# Antibody Fv variants against human Cadherin-23

Target, a cadherin domain of human Cadherin-23: HFFDTYLLISEDTPVGSSVTQLLAQDMDNDPLVFGVSGEEASRFFAVEPDTGVVWLRQPLDRETKSEFTVEFSVSDHQGVITRKVNIQVGDVNDNAPTF

Starting Fv, numbered sequentially along each chain: VH: EVQLVESGGGLVQPGGSLRLSCAASGFTFRLFYMNWVRQAPGKGLEWVGEIKVKAFGYTTHYAESVKGRFTISRDDSKNSLYLQMNSLKTEDTAVYYCARFLRAGEIELGDKGAKEPWGQGTTVTVSS VL: DIVMTQTPLSLSVTPGQPASISCKSSQSLLSNNGKTGLNWVLQKPGQSPQRLIYEASNRDSGVPDRFSGSGSGTDFTLKISRVEAEDVGVYYCMQSLGLPTFGQGTKLEIK

Predicted complex (target, then binder):
Amino acid sequence: HFFDTYLLISEDTPVGSSVTQLLAQDMDNDPLVFGVSGEEASRFFAVEPDTGVVWLRQPLDRETKSEFTVEFSVSDHQGVITRKVNIQVGDVNDNAPTF
Amino acid sequence: EVQLVESGGGLVQPGGSLRLSCAASGFTFRLFYMNWVRQAPGKGLEWVGEIKVKAFGYTTHYAESVKGRFTISRDDSKNSLYLQMNSLKTEDTAVYYCARFLRAGEIELGDKGAKEPWGQGTTVTVSS
Amino acid sequence: DIVMTQTPLSLSVTPGQPASISCKSSQSLLSNNGKTGLNWVLQKPGQSPQRLIYEASNRDSGVPDRFSGSGSGTDFTLKISRVEAEDVGVYYCMQSLGLPTFGQGTKLEIK
Repeated sequence: HFFDTYLLISEDTPVGSSVTQLLAQDMDNDPLVFGVSGEEASRFFAVEPDTGVVWLRQPLDRETKSEFTVEFSVSDHQGVITRKVNIQVGDVNDNAPTF
Repeated sequence: EVQLVESGGGLVQPGGSLRLSCAASGFTFRLFYMNWVRQAPGKGLEWVGEIKVKAFGYTTHYAESVKGRFTISRDDSKNSLYLQMNSLKTEDTAVYYCARFLRAGEIELGDKGAKEPWGQGTTVTVSS
Repeated sequence: DIVMTQTPLSLSVTPGQPASISCKSSQSLLSNNGKTGLNWVLQKPGQSPQRLIYEASNRDSGVPDRFSGSGSGTDFTLKISRVEAEDVGVYYCMQSLGLPTFGQGTKLEIK
């Protein structure tokens, strides 16, 4: 369900910036593997598999593409939890948390 | 069960040093920023500092009142958090808690209602 | 640093009556994912702190429904619809948008 979760990021976000961190509070098994699926999503967003940190791989251009539907995941080899996130590209992001 | 257990508190003279430890269990410790919080006798809660995770270089931040004197470190292989306290002052007398605080802006893939653990605390007394 | 200001600093309440605690932040606690980084924490006498409310209005597991959180932006309220003896302690608001900071605390007593 796309509208349950969204993330607003500025088109001026530098490549290599961390844009969020994925958490799995109800998964206690080690090891955990975080990921992102989809060819387009993977071109723009990377997930550090051990920590769930999501970072930007490609420059954003709101006029070219103003939003992404991105599916993030976490796995412990016994089960997989996924969540679709609507990533919206905006002009200004004054409420971005520090990571 | 999620648990945080602090240890290492005690009585120390002004100018002395003390090292606190926090043993974590019941969650994947390496994924979470960790914090120290203190409470002076009869006073409110005061954030002392945080340490980030490996992906961010284990970067630390401190309250101005302790900057330059306290150092936070962690050992993810031992699920342990540490606070090295140097040049202690009488105003550092407090119960010290380790805590895991979840930040706004993170995207949870699991149950959002999971408890946010606090330890039982360890008491540091700085006096002559 | 984000400054958190609580009022009142102490309350004395007759059992069964409501209580209300205000918390104001020096800047908006709304994150870029639409979540608000405001938490309410209770420290009962002789105990460690425990979280009651996260994201301004969500009760933690096991917290009675007589506790409710509300507010947005910079102005937040914790309400207890009917105070019980077990509710005594010190209530703190705490922000988790930036580096954590706490309000001064509100001591709740039964009269």

All structures and binding outcomes here were computed, and none was measured experimentally.

## Trial 1: heavy Thr28Glu

The heavy Thr28Glu form of the binder was predicted to grip the target about as tightly as the starting design, which remained the parent. Both side chains at this CDR-H1 position rested against target Leu32, and the added carboxylate found no polar partner. A new contact between heavy Glu108 and target Gln25 made no evident difference.

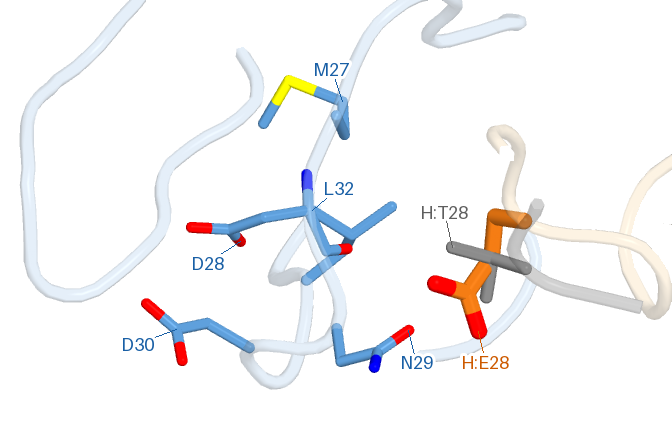
Heavy Thr28Glu, with the old side chain in gray, the new one in orange, and target residues including Asp28, Asp30 and Leu32 in blue. Dashes in these pictures mark polar contacts in a single prediction; only those that persist from model to model count as bonds in the text.

## Trial 2: light Asn32Trp

The binder with light Asn32Trp was a weaker predicted hit than the parent and was dropped. In CDR-L1, Asn32 had hydrogen-bonded to the backbone of target Leu8 and Asn95 while lying against Leu8 and Ala96. The tryptophan could not be placed reliably, so its contacts were unknown. A bulky indole may have been incompatible with so close an approach between backbones.

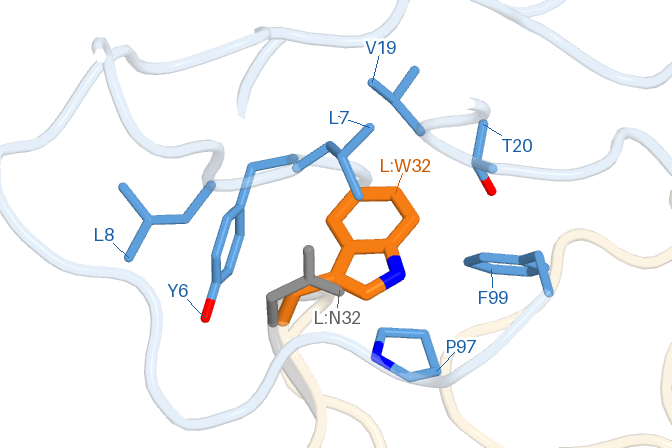
Light Asn32Trp, laid onto the parent's pose, with target Tyr6, Leu7, Leu8 and Pro97.

## Trial 3: heavy Tyr33Trp

Predicted binding after heavy Tyr33Trp was far stronger, and this variant became the parent. The CDR-H1 tyrosine had only grazed target Gln21 and Phe99, whereas tryptophan packed against Phe99. The larger ring system probably closed a gap beside that aromatic residue.

Heavy Glu106 also reached target Phe99, and heavy Glu108 gained contact with target Ala24 and a hydrogen bond to the Gln25 backbone. Light Gly34 lost its hydrogen bond to target Tyr6.

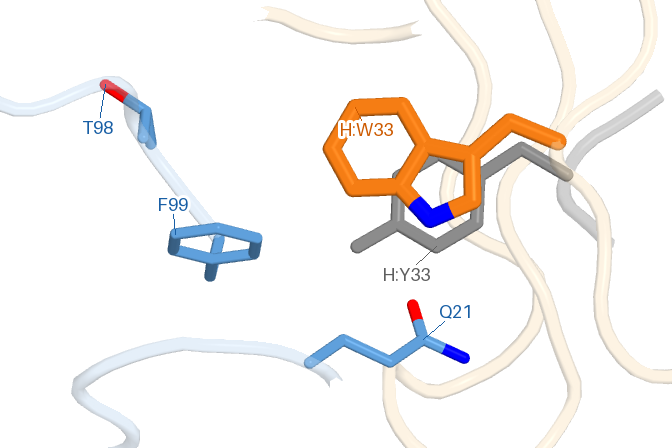
Heavy Tyr33Trp with target Gln21, Thr98 and Phe99.

## Trial 4: heavy Leu31Ile and Ala114Leu

The form carrying heavy Leu31Ile and Ala114Leu was modelled to grip the target more tightly, and both mutations were carried forward. In CDR-H1, Ile31 kept leucine's backbone hydrogen bond to target Gln21 and its packing against Phe34 and Thr51. In CDR-H3, Ala114 had made no lasting contact, but Leu114 reached target Leu23, Gln25 and Asp26.

Heavy Arg100 gained a salt bridge to target Asp26, heavy Arg30 bonded to the target Leu32 backbone, and light Gly34 recovered its bond to target Tyr6, while heavy Phe32 and Glu108 lost some packing. The longer reach of Leu114 seemed the likelier cause, but neither mutation was tested alone.

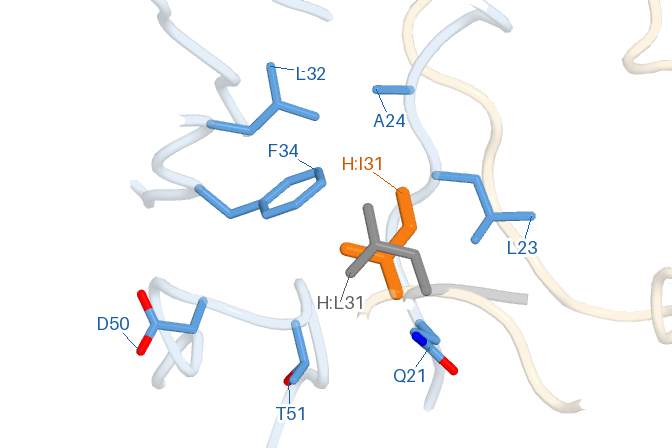
Heavy Leu31Ile with target Gln21, Phe34 and Thr51.

## Trial 5: heavy Glu108Gln

With heavy Glu108Gln, the binder was computed to be a hit comparable to the parent, which was retained. Glutamine lost this CDR-H3 residue's hydrogen bond to target Gln25 but kept its backbone bond to target Arg83, and heavy Ile31 picked up contact with target Leu23. Neither the charge nor the side-chain bond appeared essential.

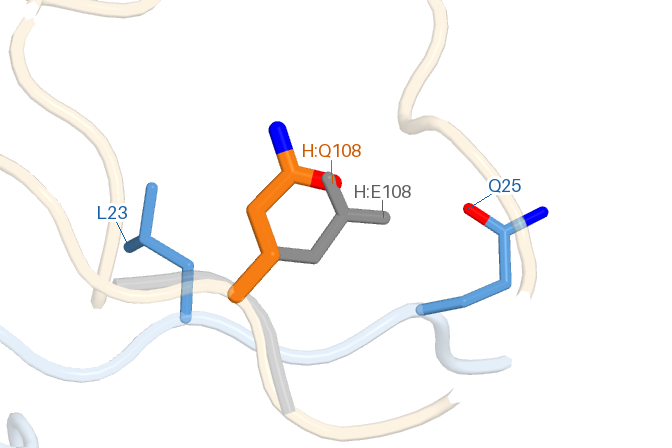
Heavy Glu108Gln with target Leu23 and Gln25.

## Trial 6: heavy Leu109Gln

Binding after heavy Leu109Gln was predicted to be far weaker, and leucine was kept. This CDR-H3 residue had nestled among target Leu22, Phe34, Phe72, Ser73 and Val74, pairing its backbone with that of Leu23. No dependable pose emerged for the variant. The likely explanation was that a polar amide, which is costly to remove from water, suited this largely hydrophobic pocket poorly.

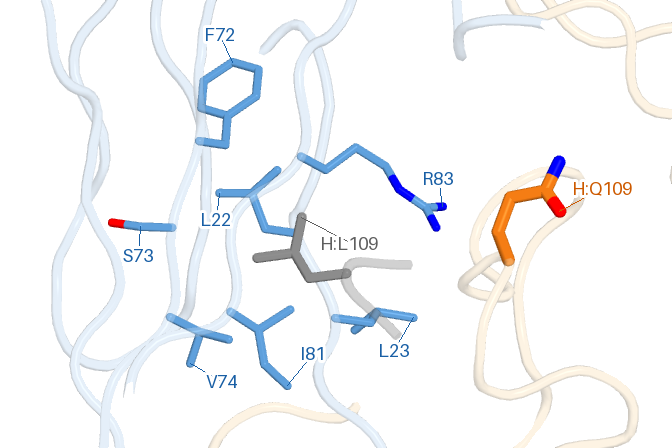
Heavy Leu109Gln, laid onto the parent's pose, with target Leu22, Phe72, Ser73 and Val74.

## Trial 7: heavy Thr28His

The heavy Thr28His form was expected to hold the target about as tightly as the parent and was not adopted. Histidine preserved the contact with target Leu32 and added a hydrogen bond to the backbone of target Asp28. Nearby, however, heavy Arg30 lost its salt bridge to target Asp30 and its bond to the Leu32 backbone, so gains and losses may have cancelled.

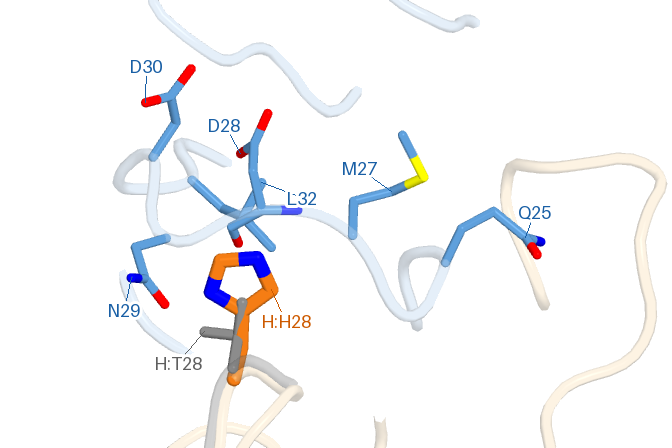
Heavy Thr28His with target Asp28, Asp30 and Leu32.

## Trial 8: heavy Glu106Met

The binder with heavy Glu106Met was a stronger predicted hit than the parent and replaced it. Both side chains at this CDR-H3 position lay against target Leu23 and Phe99. Methionine presumably suited these nonpolar neighbours better, offering similar reach without partly burying a charge. Heavy Arg103 also gained contact with target Pro97, and light Ser28 formed a hydrogen bond to target Asn95.

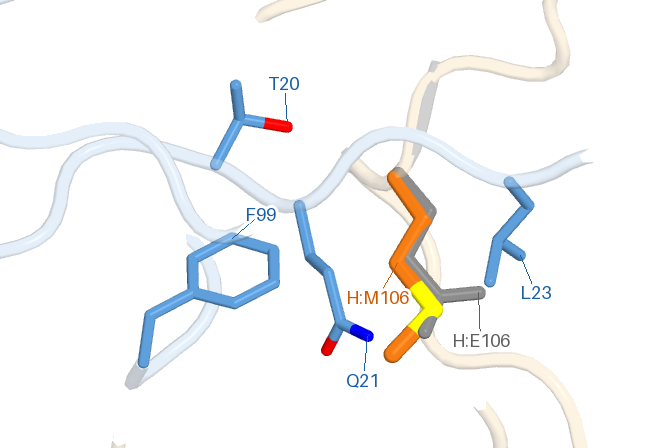
Heavy Glu106Met with target Thr20, Gln21, Leu23 and Phe99.

## Trial 9: heavy Val53Ser and Leu114Lys

Computed binding after heavy Val53Ser and Leu114Lys was weaker, and neither was kept. In CDR-H2, Val53 had leaned on target Thr51, whereas serine only brushed Gln21. Lys114 exchanged leucine's contacts with target Leu23, Ala24 and Gln25 for packing and a salt bridge at Asp26.

Other heavy residues gained contact with target Ala24 and Gln25, but heavy Arg30 and Trp33 lost hydrogen bonds to target Leu32 and Gln21, respectively. The salt bridge apparently did not repay these losses, although the two mutations' effects could not be separated.

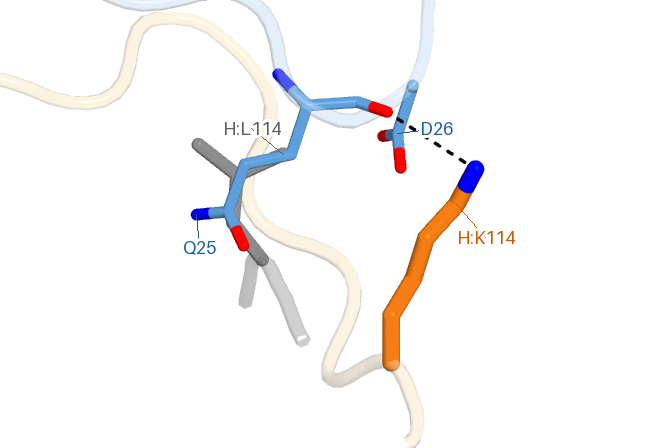
Heavy Leu114Lys, with the parent laid onto the new pose, beside target Gln25 and Asp26.

## Trial 10: heavy Arg103Thr

The heavy Arg103Thr form was predicted to grip about as tightly as the parent, which stayed in place. Threonine maintained the CDR-H3 contact with target Pro97, and heavy Lys52 gained a hydrogen bond to the target Thr98 backbone. Arginine's length and charge therefore seemed dispensable here.

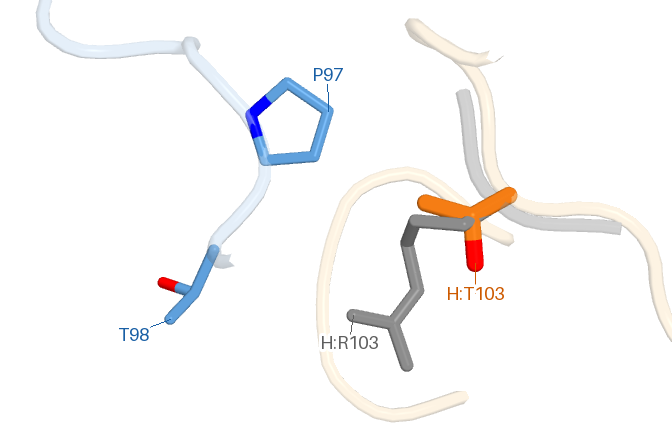
Heavy Arg103Thr with target Pro97 and Thr98.

## Trial 11: heavy Leu114Ile

Heavy Leu114Ile gave a modelled hit comparable to the parent and was not carried forward. Isoleucine still covered target Leu23 and Ala24 but no longer reached Gln25. Heavy Asp111 gained a salt bridge to target Arg83, while light Ser28 lost its bond to target Asn95. Either branched hydrophobic side chain appeared adequate for this loop surface.

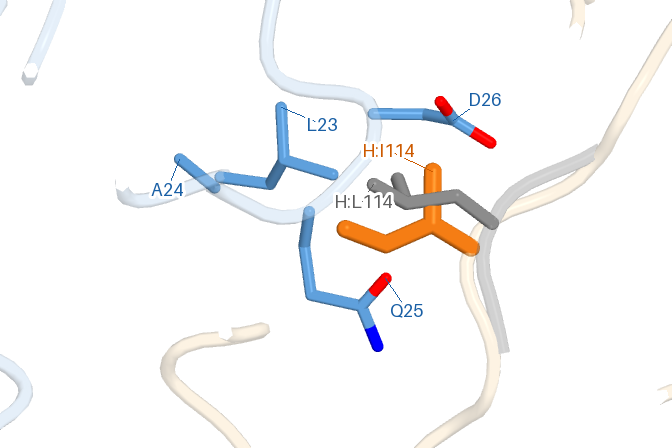
Heavy Leu114Ile with target Leu23, Ala24, Gln25 and Asp26.

## Trial 12: light Leu30Tyr and Ser31Met

After light Leu30Tyr and Ser31Met, predicted binding was weaker, and the pair was set aside. In CDR-L1, Tyr30 merely skimmed target Asn95, as leucine had, while Met31 turned serine's faint contact with target Pro97 into packing. Heavy Lys52, Arg103 and Ala104 also gained contacts along target Pro97 to Phe99.

Light Asn32, however, lost its backbone pairing with target Leu8 and its contact with Ala96. That disturbance may have outweighed the gains, though it could not be assigned to either mutation.

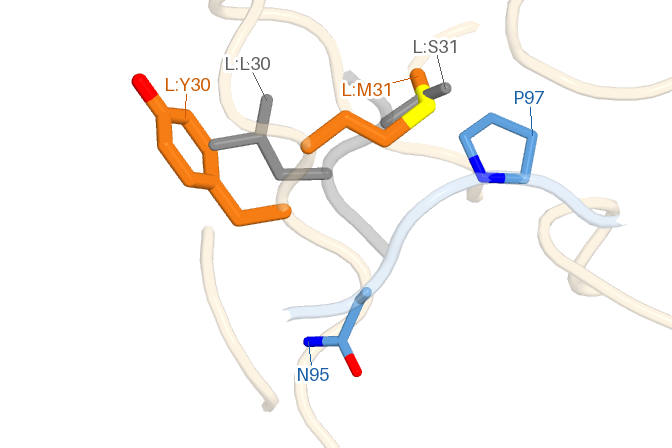
Light Leu30Tyr and Ser31Met with target Asn95 and Pro97.

## Trial 13: light Asn33Val

The light Asn33Val form was computed to hold the target about as tightly as the parent, so asparagine stayed. This CDR-L1 residue had sat at the fringe of target Tyr6 and Leu7, and valine settled against Leu7. The added nonpolar contact brought no clear benefit, for reasons the contacts did not reveal.

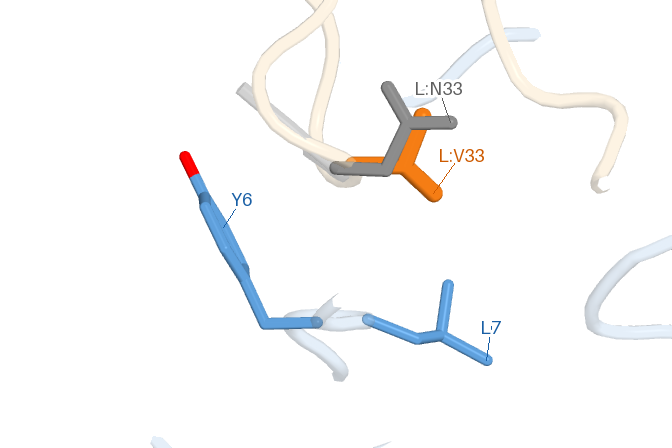
Light Asn33Val with target Tyr6 and Leu7.

## Trial 14: light Asn32Trp

Light Asn32Trp, this time made on the current parent, gave a weaker predicted hit and was discarded. Tryptophan spread across target Leu7, Leu8, Asn93, Ala96 and Pro97, but asparagine's hydrogen bonds to the Leu8 backbone disappeared. Heavy Lys52 and Arg103 gained bonds to the backbone of target Phe99 and Thr98. Together with trial 12, this suggested that pairing with target Leu8 mattered more than extra packing nearby.

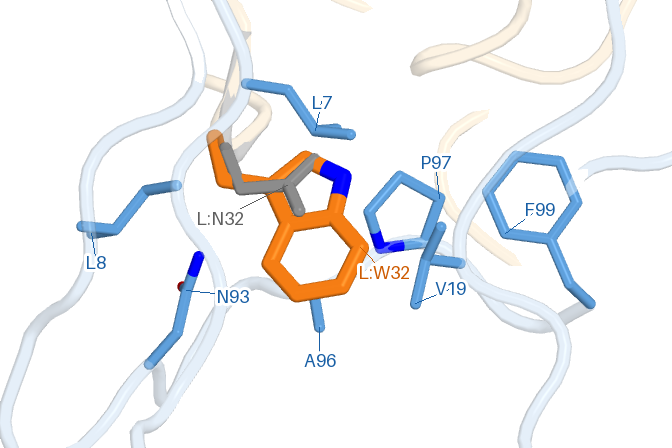
Light Asn32Trp with target Leu7, Leu8, Asn93, Ala96 and Pro97.

## Trial 15: light Leu97Ile

Modelled binding after light Leu97Ile was about the same, and the parent was retained. In CDR-L3, isoleucine kept the contact with target Asn95 and added Pro97. Light Gln27 gained a hydrogen bond to target Asn95, and light Ser31 met target Pro97. Further contact with this loop appeared to offer little.

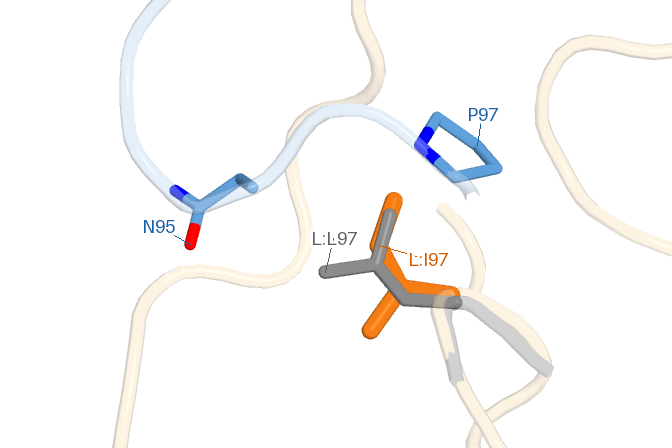
Light Leu97Ile with target Asn95 and Pro97.

## The resulting design

The best design was the one from trial 8, carrying heavy Leu31Ile, Tyr33Trp, Glu106Met and Ala114Leu with an unchanged light chain. It was predicted to bind far more strongly than the starting Fv, and its interface was modelled with confidence.

Final Fv: VH: EVQLVESGGGLVQPGGSLRLSCAASGFTFRIFWMNWVRQAPGKGLEWVGEIKVKAFGYTTHYAESVKGRFTISRDDSKNSLYLQMNSLKTEDTAVYYCARFLRAGMIELGDKGLKEPWGQGTTVTVSS VL: DIVMTQTPLSLSVTPGQPASISCKSSQSLLSNNGKTGLNWVLQKPGQSPQRLIYEASNRDSGVPDRFSGSGSGTDFTLKISRVEAEDVGVYYCMQSLGLPTFGQGTKLEIK

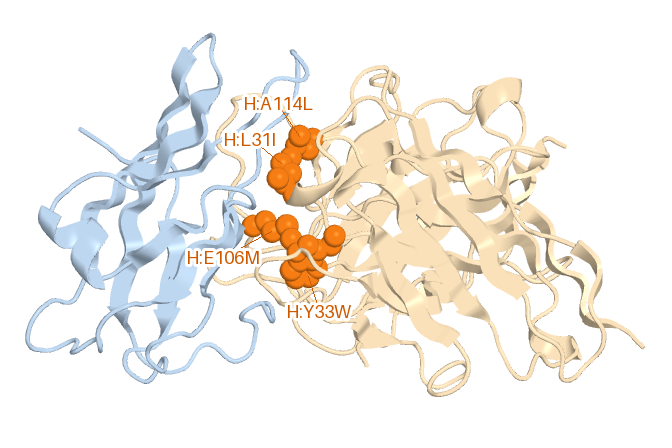
The whole final complex, with the target in pale blue, the binder in pale orange, and side chains that differ from the start as orange spheres.

## What the predictions favored

The predictions favored a hydrophobic CDR-H3 paired with the target backbone. Heavy Ile107 and Leu109 made that pairing at target Gln21 and Leu23, and Leu109 filled the pocket around target Leu22, Phe34, Phe72 and Val74. Target Phe99 was best served by a large aromatic, tryptophan, at heavy 33 and an uncharged methionine at heavy 106. Leucine or isoleucine suited heavy 114, against target Leu23 and Ala24, although the gain over alanine was seen only alongside heavy Leu31Ile. On the light chain, the preference was for a compact, polar Asn32 bonded to the target Leu8 backbone.

Heavy 28, 103 and 108 and light 33 and 97 tolerated the mutations tried without clear predicted benefit. The predictions argued against a polar residue at heavy 109, a negative charge at heavy 106, making heavy 53 and 114 polar together, and CDR-L1 bulk that gained packing at the expense of hydrogen bonds to the target backbone.